# Antibody Fv design review: an Acidobacteriaceae N-acetyltransferase domain protein

## The starting design and its site

The starting design was a 233-residue antibody Fv modelled against an N-acetyltransferase domain-containing protein from Acidobacteriaceae.

Target sequence: MMNNDPSQKLMGRFKIEREGQISYLAYEIDGHKSISLLHTKVAPALRSRGIATELAQMAFEYAKENHLKVEIICPFVYHFLNKHPEYKPLVRTSSAYNPAASTNSR

Starting Fv: VH: QVQLQESGPGLVKPSQTLSLSCTVSGGSVSTSGVEWSWIRQYPGKGLEWIGYIFESEFTNYNPSLKSRITISQHTSENQFSLKLNSVTVADTAVYYCARRIYSDDFTAGFDIWGQGTMVTVSS VL: QSVLTQPPSASGSPGQSVTISCTGTSSDVEDFYGVSWYQHHPGKAPKLIISEDSNRQSGVPDRFSGSKSGNTASLTVSGLQAEDEAEYYCSSTTINNTQVFGGGTKLTVL

Predicted starting complex, target first:
Amino acid sequence: MMNNDPSQKLMGRFKIEREGQISYLAYEIDGHKSISLLHTKVAPALRSRGIATELAQMAFEYAKENHLKVEIICPFVYHFLNKHPEYKPLVRTSSAYNPAASTNSR
Amino acid sequence: QVQLQESGPGLVKPSQTLSLSCTVSGGSVSTSGVEWSWIRQYPGKGLEWIGYIFESEFTNYNPSLKSRITISQHTSENQFSLKLNSVTVADTAVYYCARRIYSDDFTAGFDIWGQGTMVTVSS
Amino acid sequence: QSVLTQPPSASGSPGQSVTISCTGTSSDVEDFYGVSWYQHHPGKAPKLIISEDSNRQSGVPDRFSGSKSGNTASLTVSGLQAEDEAEYYCSSTTINNTQVFGGGTKLTVL
Repeated sequence: MMNNDPSQKLMGRFKIEREGQISYLAYEIDGHKSISLLHTKVAPALRSRGIATELAQMAFEYAKENHLKVEIICPFVYHFLNKHPEYKPLVRTSSAYNPAASTNSR
Repeated sequence: QVQLQESGPGLVKPSQTLSLSCTVSGGSVSTSGVEWSWIRQYPGKGLEWIGYIFESEFTNYNPSLKSRITISQHTSENQFSLKLNSVTVADTAVYYCARRIYSDDFTAGFDIWGQGTMVTVSS
Repeated sequence: QSVLTQPPSASGSPGQSVTISCTGTSSDVEDFYGVSWYQHHPGKAPKLIISEDSNRQSGVPDRFSGSKSGNTASLTVSGLQAEDEAEYYCSSTTINNTQVFGGGTKLTVL
């Protein structure tokens, strides 16, 4: 889906359908600049099959192909990134992170 | 077996910073997949989620409080903390720390809570 | 923003059943990690009783049950006992992965 207005936001979901059940990772694209990965829902019957990992992988590959910086909102996506450090260059280094546990510069 | 205990001052003056700690026992603050959370309850009112720290450095905060909150993990003390800046009487509440487990593809509710600590903001 | 609406109070006599509703003002209740329910006796910590709409937590009597239909979650307490007199809160996760609590329901056992 193409958005020619850089101020306009687009909402969507990466989806996997298996055995008639839909699992998804919700996202929001801000113009053509960044994608925010919001939350992951795996169909309860399909848990523990790696579907959440597949969804996160789809999201990072999409961001790479479309030159989007990734903003992580979903804790599972953060956990995924720690296990797949090859995607770290795609992640926006915004102040939304607090890796020092304190922002003493303020 | 995991237990949580809040500590900090019971009385804070307006405009000061409220600082609370939560001590984890029977487990580690470094446990993977845990949202170490702060929740408060106003006198005679309901519960309000403040925020969490996840896997030592990933934070998410209540948007209405975000500009005043810092939640931090203190691994060597097996603790996590809350700072709330510029308090007013409206911040008077019982403050709870709580655990929420966040696994690969689902999350439980807040299954372990501290006993709570009353904080009064008064001149 | 997402808002979870609960009745402010509910009551029943010992042995009766009471149902407490929790209704979202958006579709967030339908789409996320499910609704959790907490029992809160004054002076004690809240206690998780139901997670993921209907999963009763360990040590919670089977007279507590949860369900969800559309944008409304329900907690049913059957066989009411005096110790069930408490405040009950629902909670859910927003699209931005923040938590919201309902306003709470004070359950009185008559």

Numbering is sequential along each chain. Binder residues carry HC (heavy chain) or LC (light chain), and all others belong to the target. Every structure and outcome here is a model's prediction, unverified by measurement.

CDR-H2 lay against the target's helix beginning at Pro75. HC Phe54 packed on Pro75 and Tyr78, HC Phe58 covered Ile72 through Pro75 along with Tyr78 and Tyr97, and HC Glu55 hydrogen-bonded to His79. CDR-H3 reached Pro75, Phe76, Val42 and Arg47, while the light chain mainly met the strand from Leu38 to Lys41. Each candidate was built on the incumbent, the best design up to that point, and compared with it.

## The heavy-chain loops and CDR-L1

Once HC Phe58 to Asp and LC Tyr33 to Asn were introduced, the Fv became a much weaker predicted binder. The phenylalanine's broad packing gave way to a glancing contact with Asn82. LC Asn33 rested on His39, without the tyrosine's packing and backbone hydrogen bond at Thr40, and the Fv took a different pose. A carboxylate is a poor match for a hydrophobic patch, although either substitution could have contributed.

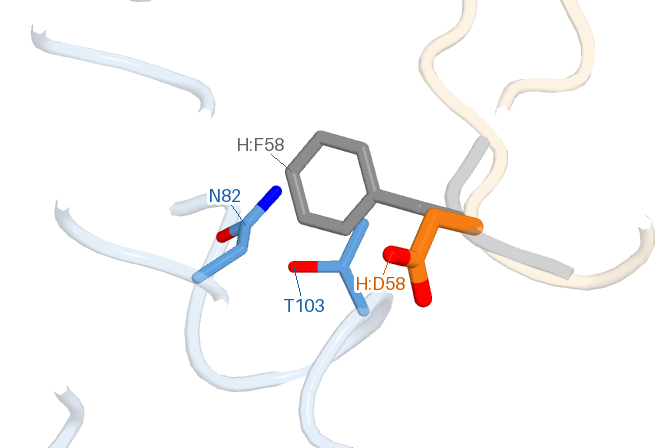
HC Phe58 to Asp near target Asn82 and Thr103, with the old binder laid onto the new pose (old side chain gray, new one orange, target blue). Dashes in these pictures mark polar contacts in a single prediction; the text goes by what most predictions agree on, which may be fewer bonds.

In a word, the prediction for HC Asp104 to Asn was neutral. The aspartate in CDR-H3 had packed on Phe76, whereas the asparagine only grazed Ala52. Neither that packing nor the negative charge seemed to matter much.

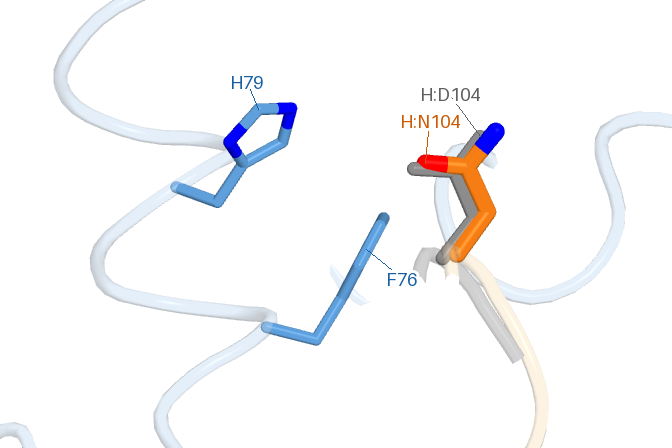
HC Asp104 to Asn, with target Phe76 and His79.

Compared with the incumbent, the candidate carrying HC Phe106 to Gly and LC Tyr33 to Leu showed a predicted loss of affinity. Glycine left nothing to pack on Arg47. Leucine, which has no hydroxyl, lost the hydrogen bond to the Thr40 backbone and only brushed Thr40 and Lys41. HC Asp105 also came off Val42. Two aromatic side chains went at once, so the cost could not be divided between them.

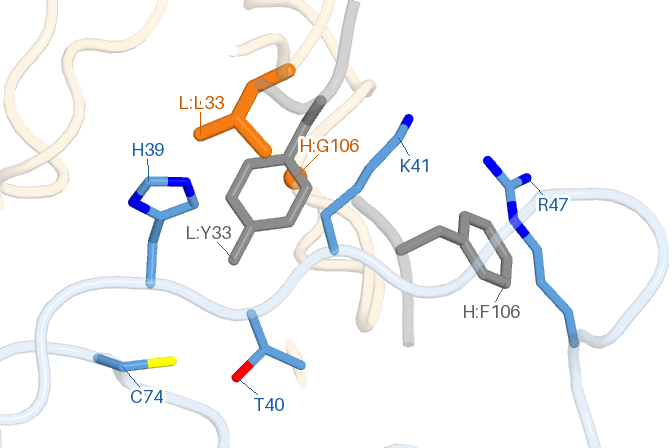
LC Tyr33 to Leu and HC Phe106 to Gly, with target Thr40, Lys41 and Arg47.

With HC Tyr52 to Arg in place, the Fv was predicted to bind far more weakly. The tyrosine had made only slight contact with Ile73 and Pro75, and the arginine candidate could not be placed on the target with confidence. So little contact does not explain the loss, though the ring may have supported CDR-H2, or a charge may have been unwelcome beside this nonpolar surface.

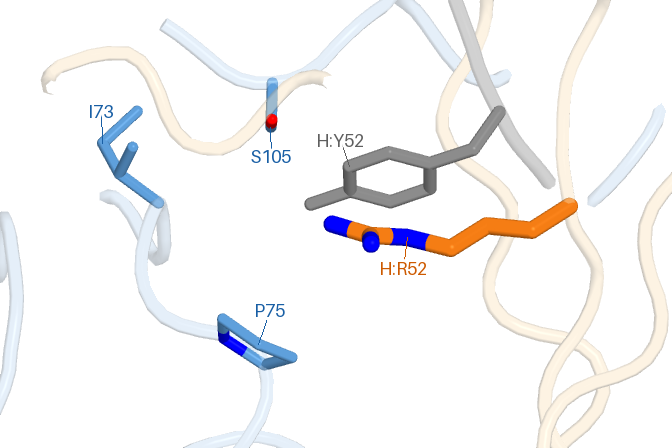
HC Tyr52 to Arg, with target Ile73, Pro75 and Ser105.

## CDR-H2 and CDR-L3

Summed up in a word, the prediction for HC Glu57 to Arg with LC Asn96 to Tyr was better. HC Glu57 had hydrogen-bonded to Tyr78 and packed on it and Pro99. The arginine instead engaged the target's C-terminal stretch, hydrogen-bonding to Tyr97, packing on Tyr97 and Ser102, and pairing backbones with Asn98. In CDR-L3, where the asparagine had skimmed Leu38 and Ile73, the tyrosine packed on Leu38 and Glu28 and hydrogen-bonded to the latter. HC Ile53 and HC Gln73 also gained contact with Ala101. Either substitution could have driven the gain, and both were carried into the new incumbent.

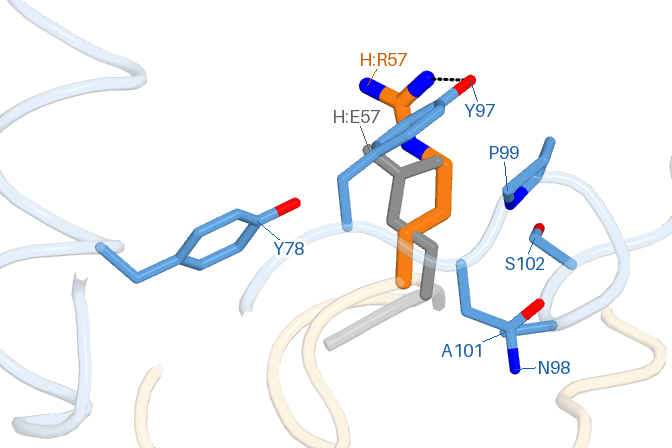
HC Glu57 to Arg, with target Tyr78, Tyr97, Asn98 and Ser102.

Against this incumbent, the candidate with HC Glu55 to Tyr and HC Phe58 to Met showed a large predicted loss of affinity. HC Tyr55 reproduced the glutamate's packing on Tyr78 and His79 and its hydrogen bond to His79. The methionine kept Ile72 and Tyr78 but gave up Ile73, Pro75 and Ala96, and HC Arg57 let go of Tyr97 and Asn98. This suggested that a flexible chain could not replace the flat ring, although the methionine was never tested alone.

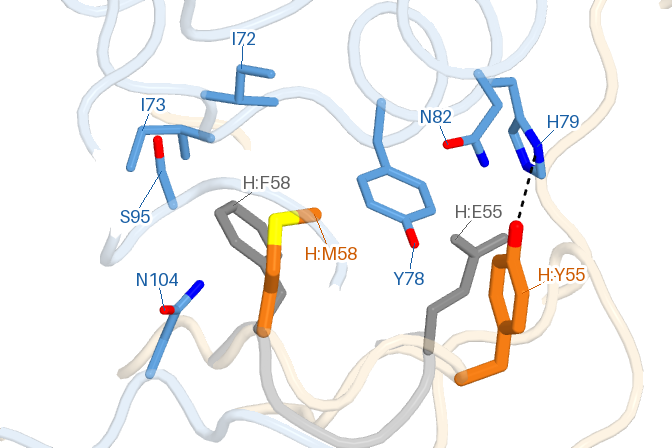
HC Phe58 to Met and HC Glu55 to Tyr near target Ile72, Ile73, Tyr78 and His79, with the old binder laid onto the new pose.

Once HC Thr59 to Arg and LC Tyr96 to Asp were made, predicted binding became much weaker. The arginine packed on Ala100, in a stretch the threonine had only grazed. The aspartate lost the tyrosine's hold on Glu28 and Leu38, and its charge would be expected to repel Glu28. HC Arg57 also lost its hydrogen bond to Tyr97, and the pairing left each substitution's share unresolved.

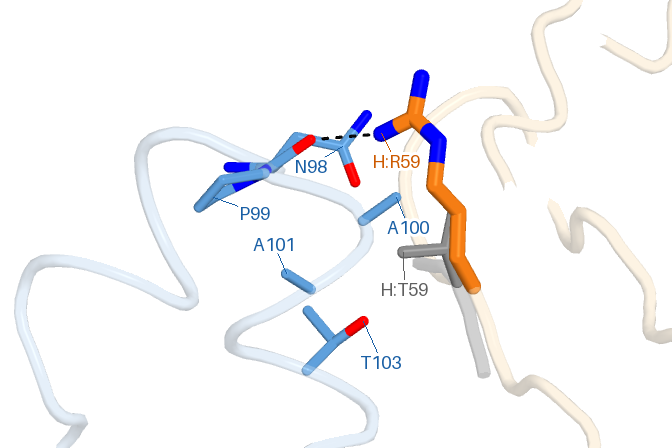
HC Thr59 to Arg, with target Asn98, Ala100 and Ala101.

For LC Tyr96 to Gly, the predicted verdict was worse, and by a wide margin. The Glu28 hydrogen bond and the packing on Glu28 and Leu38 disappeared, leaving a faint contact with Ile73. The pose shifted, and HC Ile53, HC Glu55 and HC Arg57 all lost contacts. This single substitution suggested that the tyrosine helped seat the whole Fv, though glycine may also have loosened the loop.

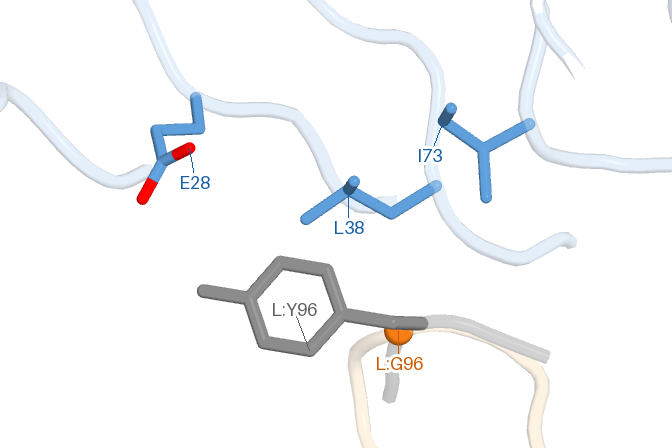
LC Tyr96 to Gly, with target Glu28, Leu38 and Ile73.

## CDR-H3 and the heavy-chain rim

Relative to the incumbent, the candidate carrying HC Asp104 to Thr showed a predicted gain in affinity. In this background the aspartate had only hovered near Val42, Phe76 and their neighbours. The threonine packed on Thr40 and Phe76 and formed a backbone-to-backbone hydrogen bond with Val42. Since asparagine had been neutral earlier, the benefit probably came from threonine's branched, partly nonpolar shape more than from removing the charge. The candidate became the incumbent despite losing the salt bridge between LC Glu52 and Arg47.

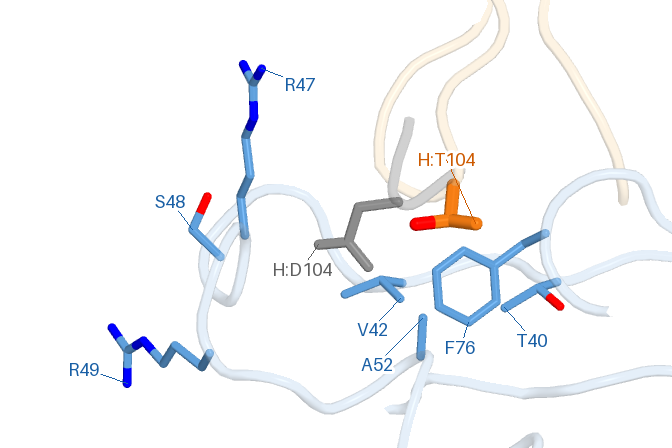
HC Asp104 to Thr, with target Thr40, Val42 and Phe76.

Once HC Ser32 to Glu was introduced, the Fv was predicted to bind neither more tightly nor more weakly. The serine in CDR-H1 had brushed His79, and the glutamate extended toward Lys83 as well without forming a salt bridge. The position seemed too peripheral for the charge to count.

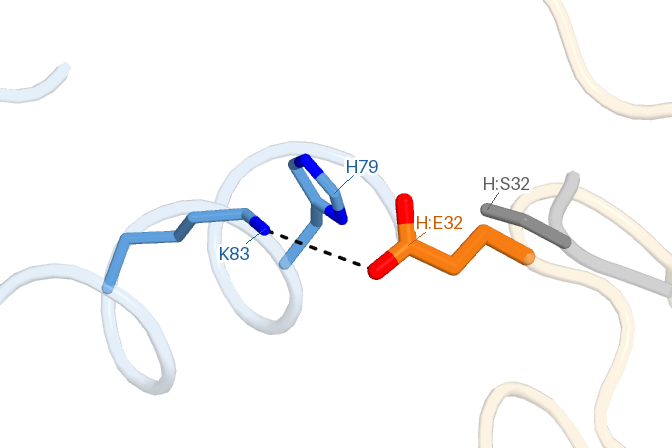
HC Ser32 to Glu, with target His79 and Lys83.

Put briefly, the prediction for HC Phe54 to Gly with HC Arg57 to Asn was far worse. Glycine gave up the packing on Pro75 and Tyr78, and the asparagine traded the arginine's packing on Ser102 for a slight touch on Asn98. The pose moved, and HC Gln73 lost its hydrogen bonds to Thr103. Removing a ring from the hydrophobic patch was a plausible cause, but was not tested separately.

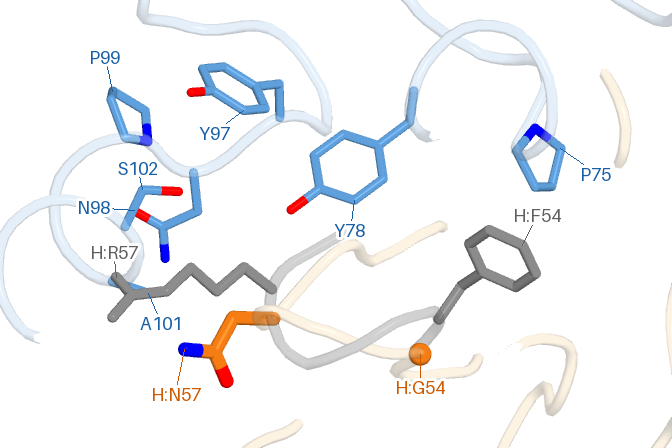
HC Arg57 to Asn and HC Phe54 to Gly, with target Pro75, Tyr78, Asn98 and Ser102.

Beside the incumbent, the candidate carrying HC Ser56 to Lys showed essentially no change in predicted affinity. The serine had lightly touched Ala101 and Ser102, and the lysine found no stable partner, so there was apparently little to lose.

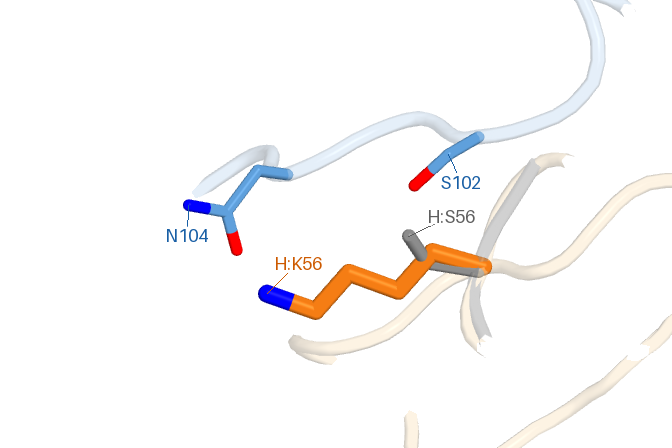
HC Ser56 to Lys, with target Ser102 and Asn104.

Introducing HC Ser32 to Thr left predicted binding about where it was. The serine's faint contact with His79 vanished and nothing replaced it, again consistent with a tolerant rim position.

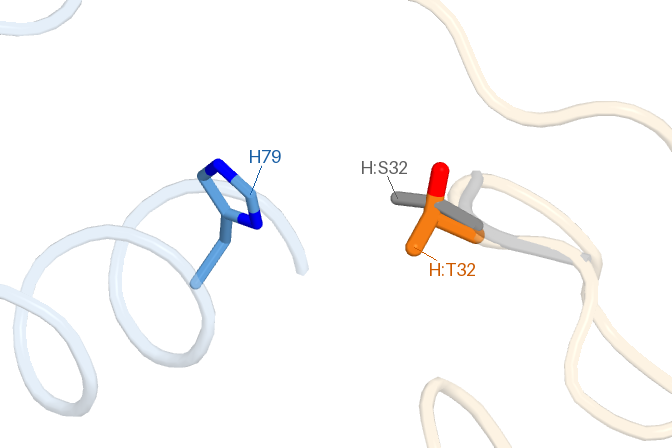
HC Ser32 to Thr, with target His79.

## CDR-L3 and the target's strands

The one-word prediction for HC Ser32 to Glu with LC Asn97 to Glu was better. HC Glu32 again only skirted His79 and Lys83. LC Glu97 kept the asparagine's packing on Pro75, added Ile73 and hydrogen-bonded to His39, while LC Ile95 moved off His39 and gained Ala26. Because HC Glu32 alone had been neutral, the light-chain substitution was the likely source of the gain. Both passed into the new incumbent.

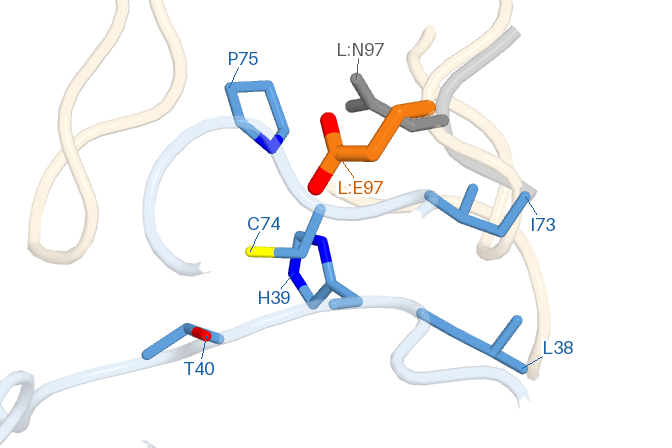
LC Asn97 to Glu, with target His39, Ile73 and Pro75.

In comparison with that incumbent, the candidate with LC Glu97 to Ser showed no appreciable change in predicted affinity. The serine gave up the glutamate's contacts but hydrogen-bonded to the Leu38 backbone, and LC Ile95 gained a backbone hydrogen bond to His39. A hydrogen bond to this strand, which the asparagine had lacked, may have mattered more than charge. The incumbent kept its glutamate.

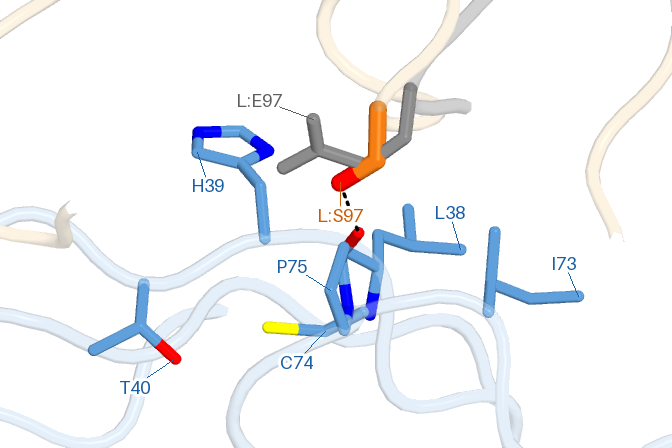
LC Glu97 to Ser, with target Leu38, His39, Ile73 and Pro75.

Once LC Ile95 to Trp and LC Tyr96 to Trp were introduced, the Fv became a far weaker predicted binder. LC Trp95 spread beyond the isoleucine's Ala26 and Leu38 to Met11, Arg13 and His39. However, LC Trp96 kept only Leu38 and lost Glu28, and LC Glu97 lost its hydrogen bond to His39. The wider packing apparently could not offset the lost polar contacts, and adjacent indoles may have crowded the loop.

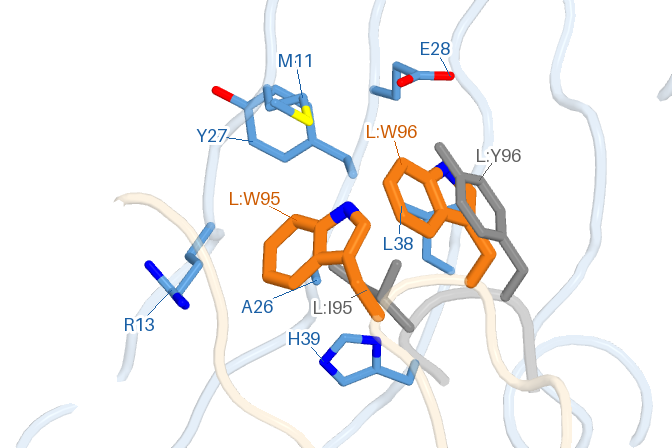
LC Ile95 to Trp and LC Tyr96 to Trp, with target Met11, Arg13, Ala26, Glu28, Leu38 and His39.

## The final design

The best design overall carried HC Ser32 to Glu, HC Glu57 to Arg, HC Asp104 to Thr, LC Asn96 to Tyr and LC Asn97 to Glu. It was predicted to bind far better than the start, with a confidently modelled interface.

Final Fv: VH: QVQLQESGPGLVKPSQTLSLSCTVSGGSVSTEGVEWSWIRQYPGKGLEWIGYIFESRFTNYNPSLKSRITISQHTSENQFSLKLNSVTVADTAVYYCARRIYSTDFTAGFDIWGQGTMVTVSS VL: QSVLTQPPSASGSPGQSVTISCTGTSSDVEDFYGVSWYQHHPGKAPKLIISEDSNRQSGVPDRFSGSKSGNTASLTVSGLQAEDEAEYYCSSTTIYETQVFGGGTKLTVL

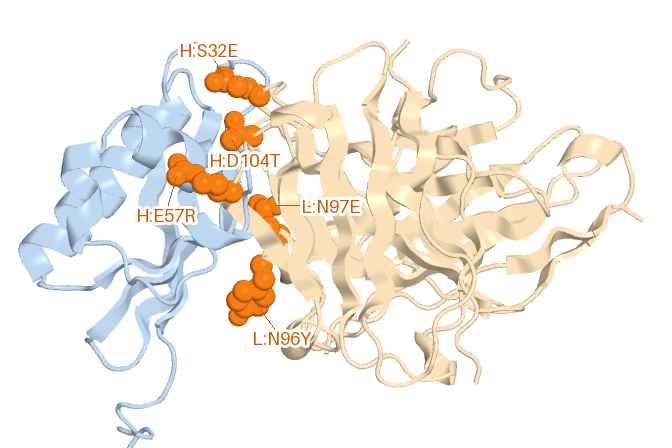
The final complex, with the target pale blue, the binder pale orange and side chains that differ from the start as orange spheres.

## What the target wants from a binder

The predictions favored aromatic cover of the patch from Ile72 to Tyr78. HC Phe54, HC Phe58 and HC Tyr102 supplied it, with HC Glu55 hydrogen-bonding to His79 at the edge. The evidence for the two phenylalanines came from paired substitutions, and HC Tyr102 was never varied.

On the strands, they favored tyrosine at LC 96, with its ring on Leu38 and a hydrogen bond to Glu28, beside a side chain at LC 97 able to hydrogen-bond to His39 or the Leu38 backbone. At HC 104 they favored a small, branched threonine among Thr40, Val42 and Phe76. HC 32 and HC 56 tolerated what was tried. The value of HC Arg57 remained uncertain, as it was never changed alone and was not among the final design's main contacts.

The predictions argued against arginine at HC 52 and glycine at LC 96. With less certainty about the individual cause, they also disfavored replacing the rings at HC 54, HC 58, HC 106 or LC 33, putting an acid at LC 96, and adding bulk to CDR-L3 at the expense of its hydrogen bonds to Glu28 and His39.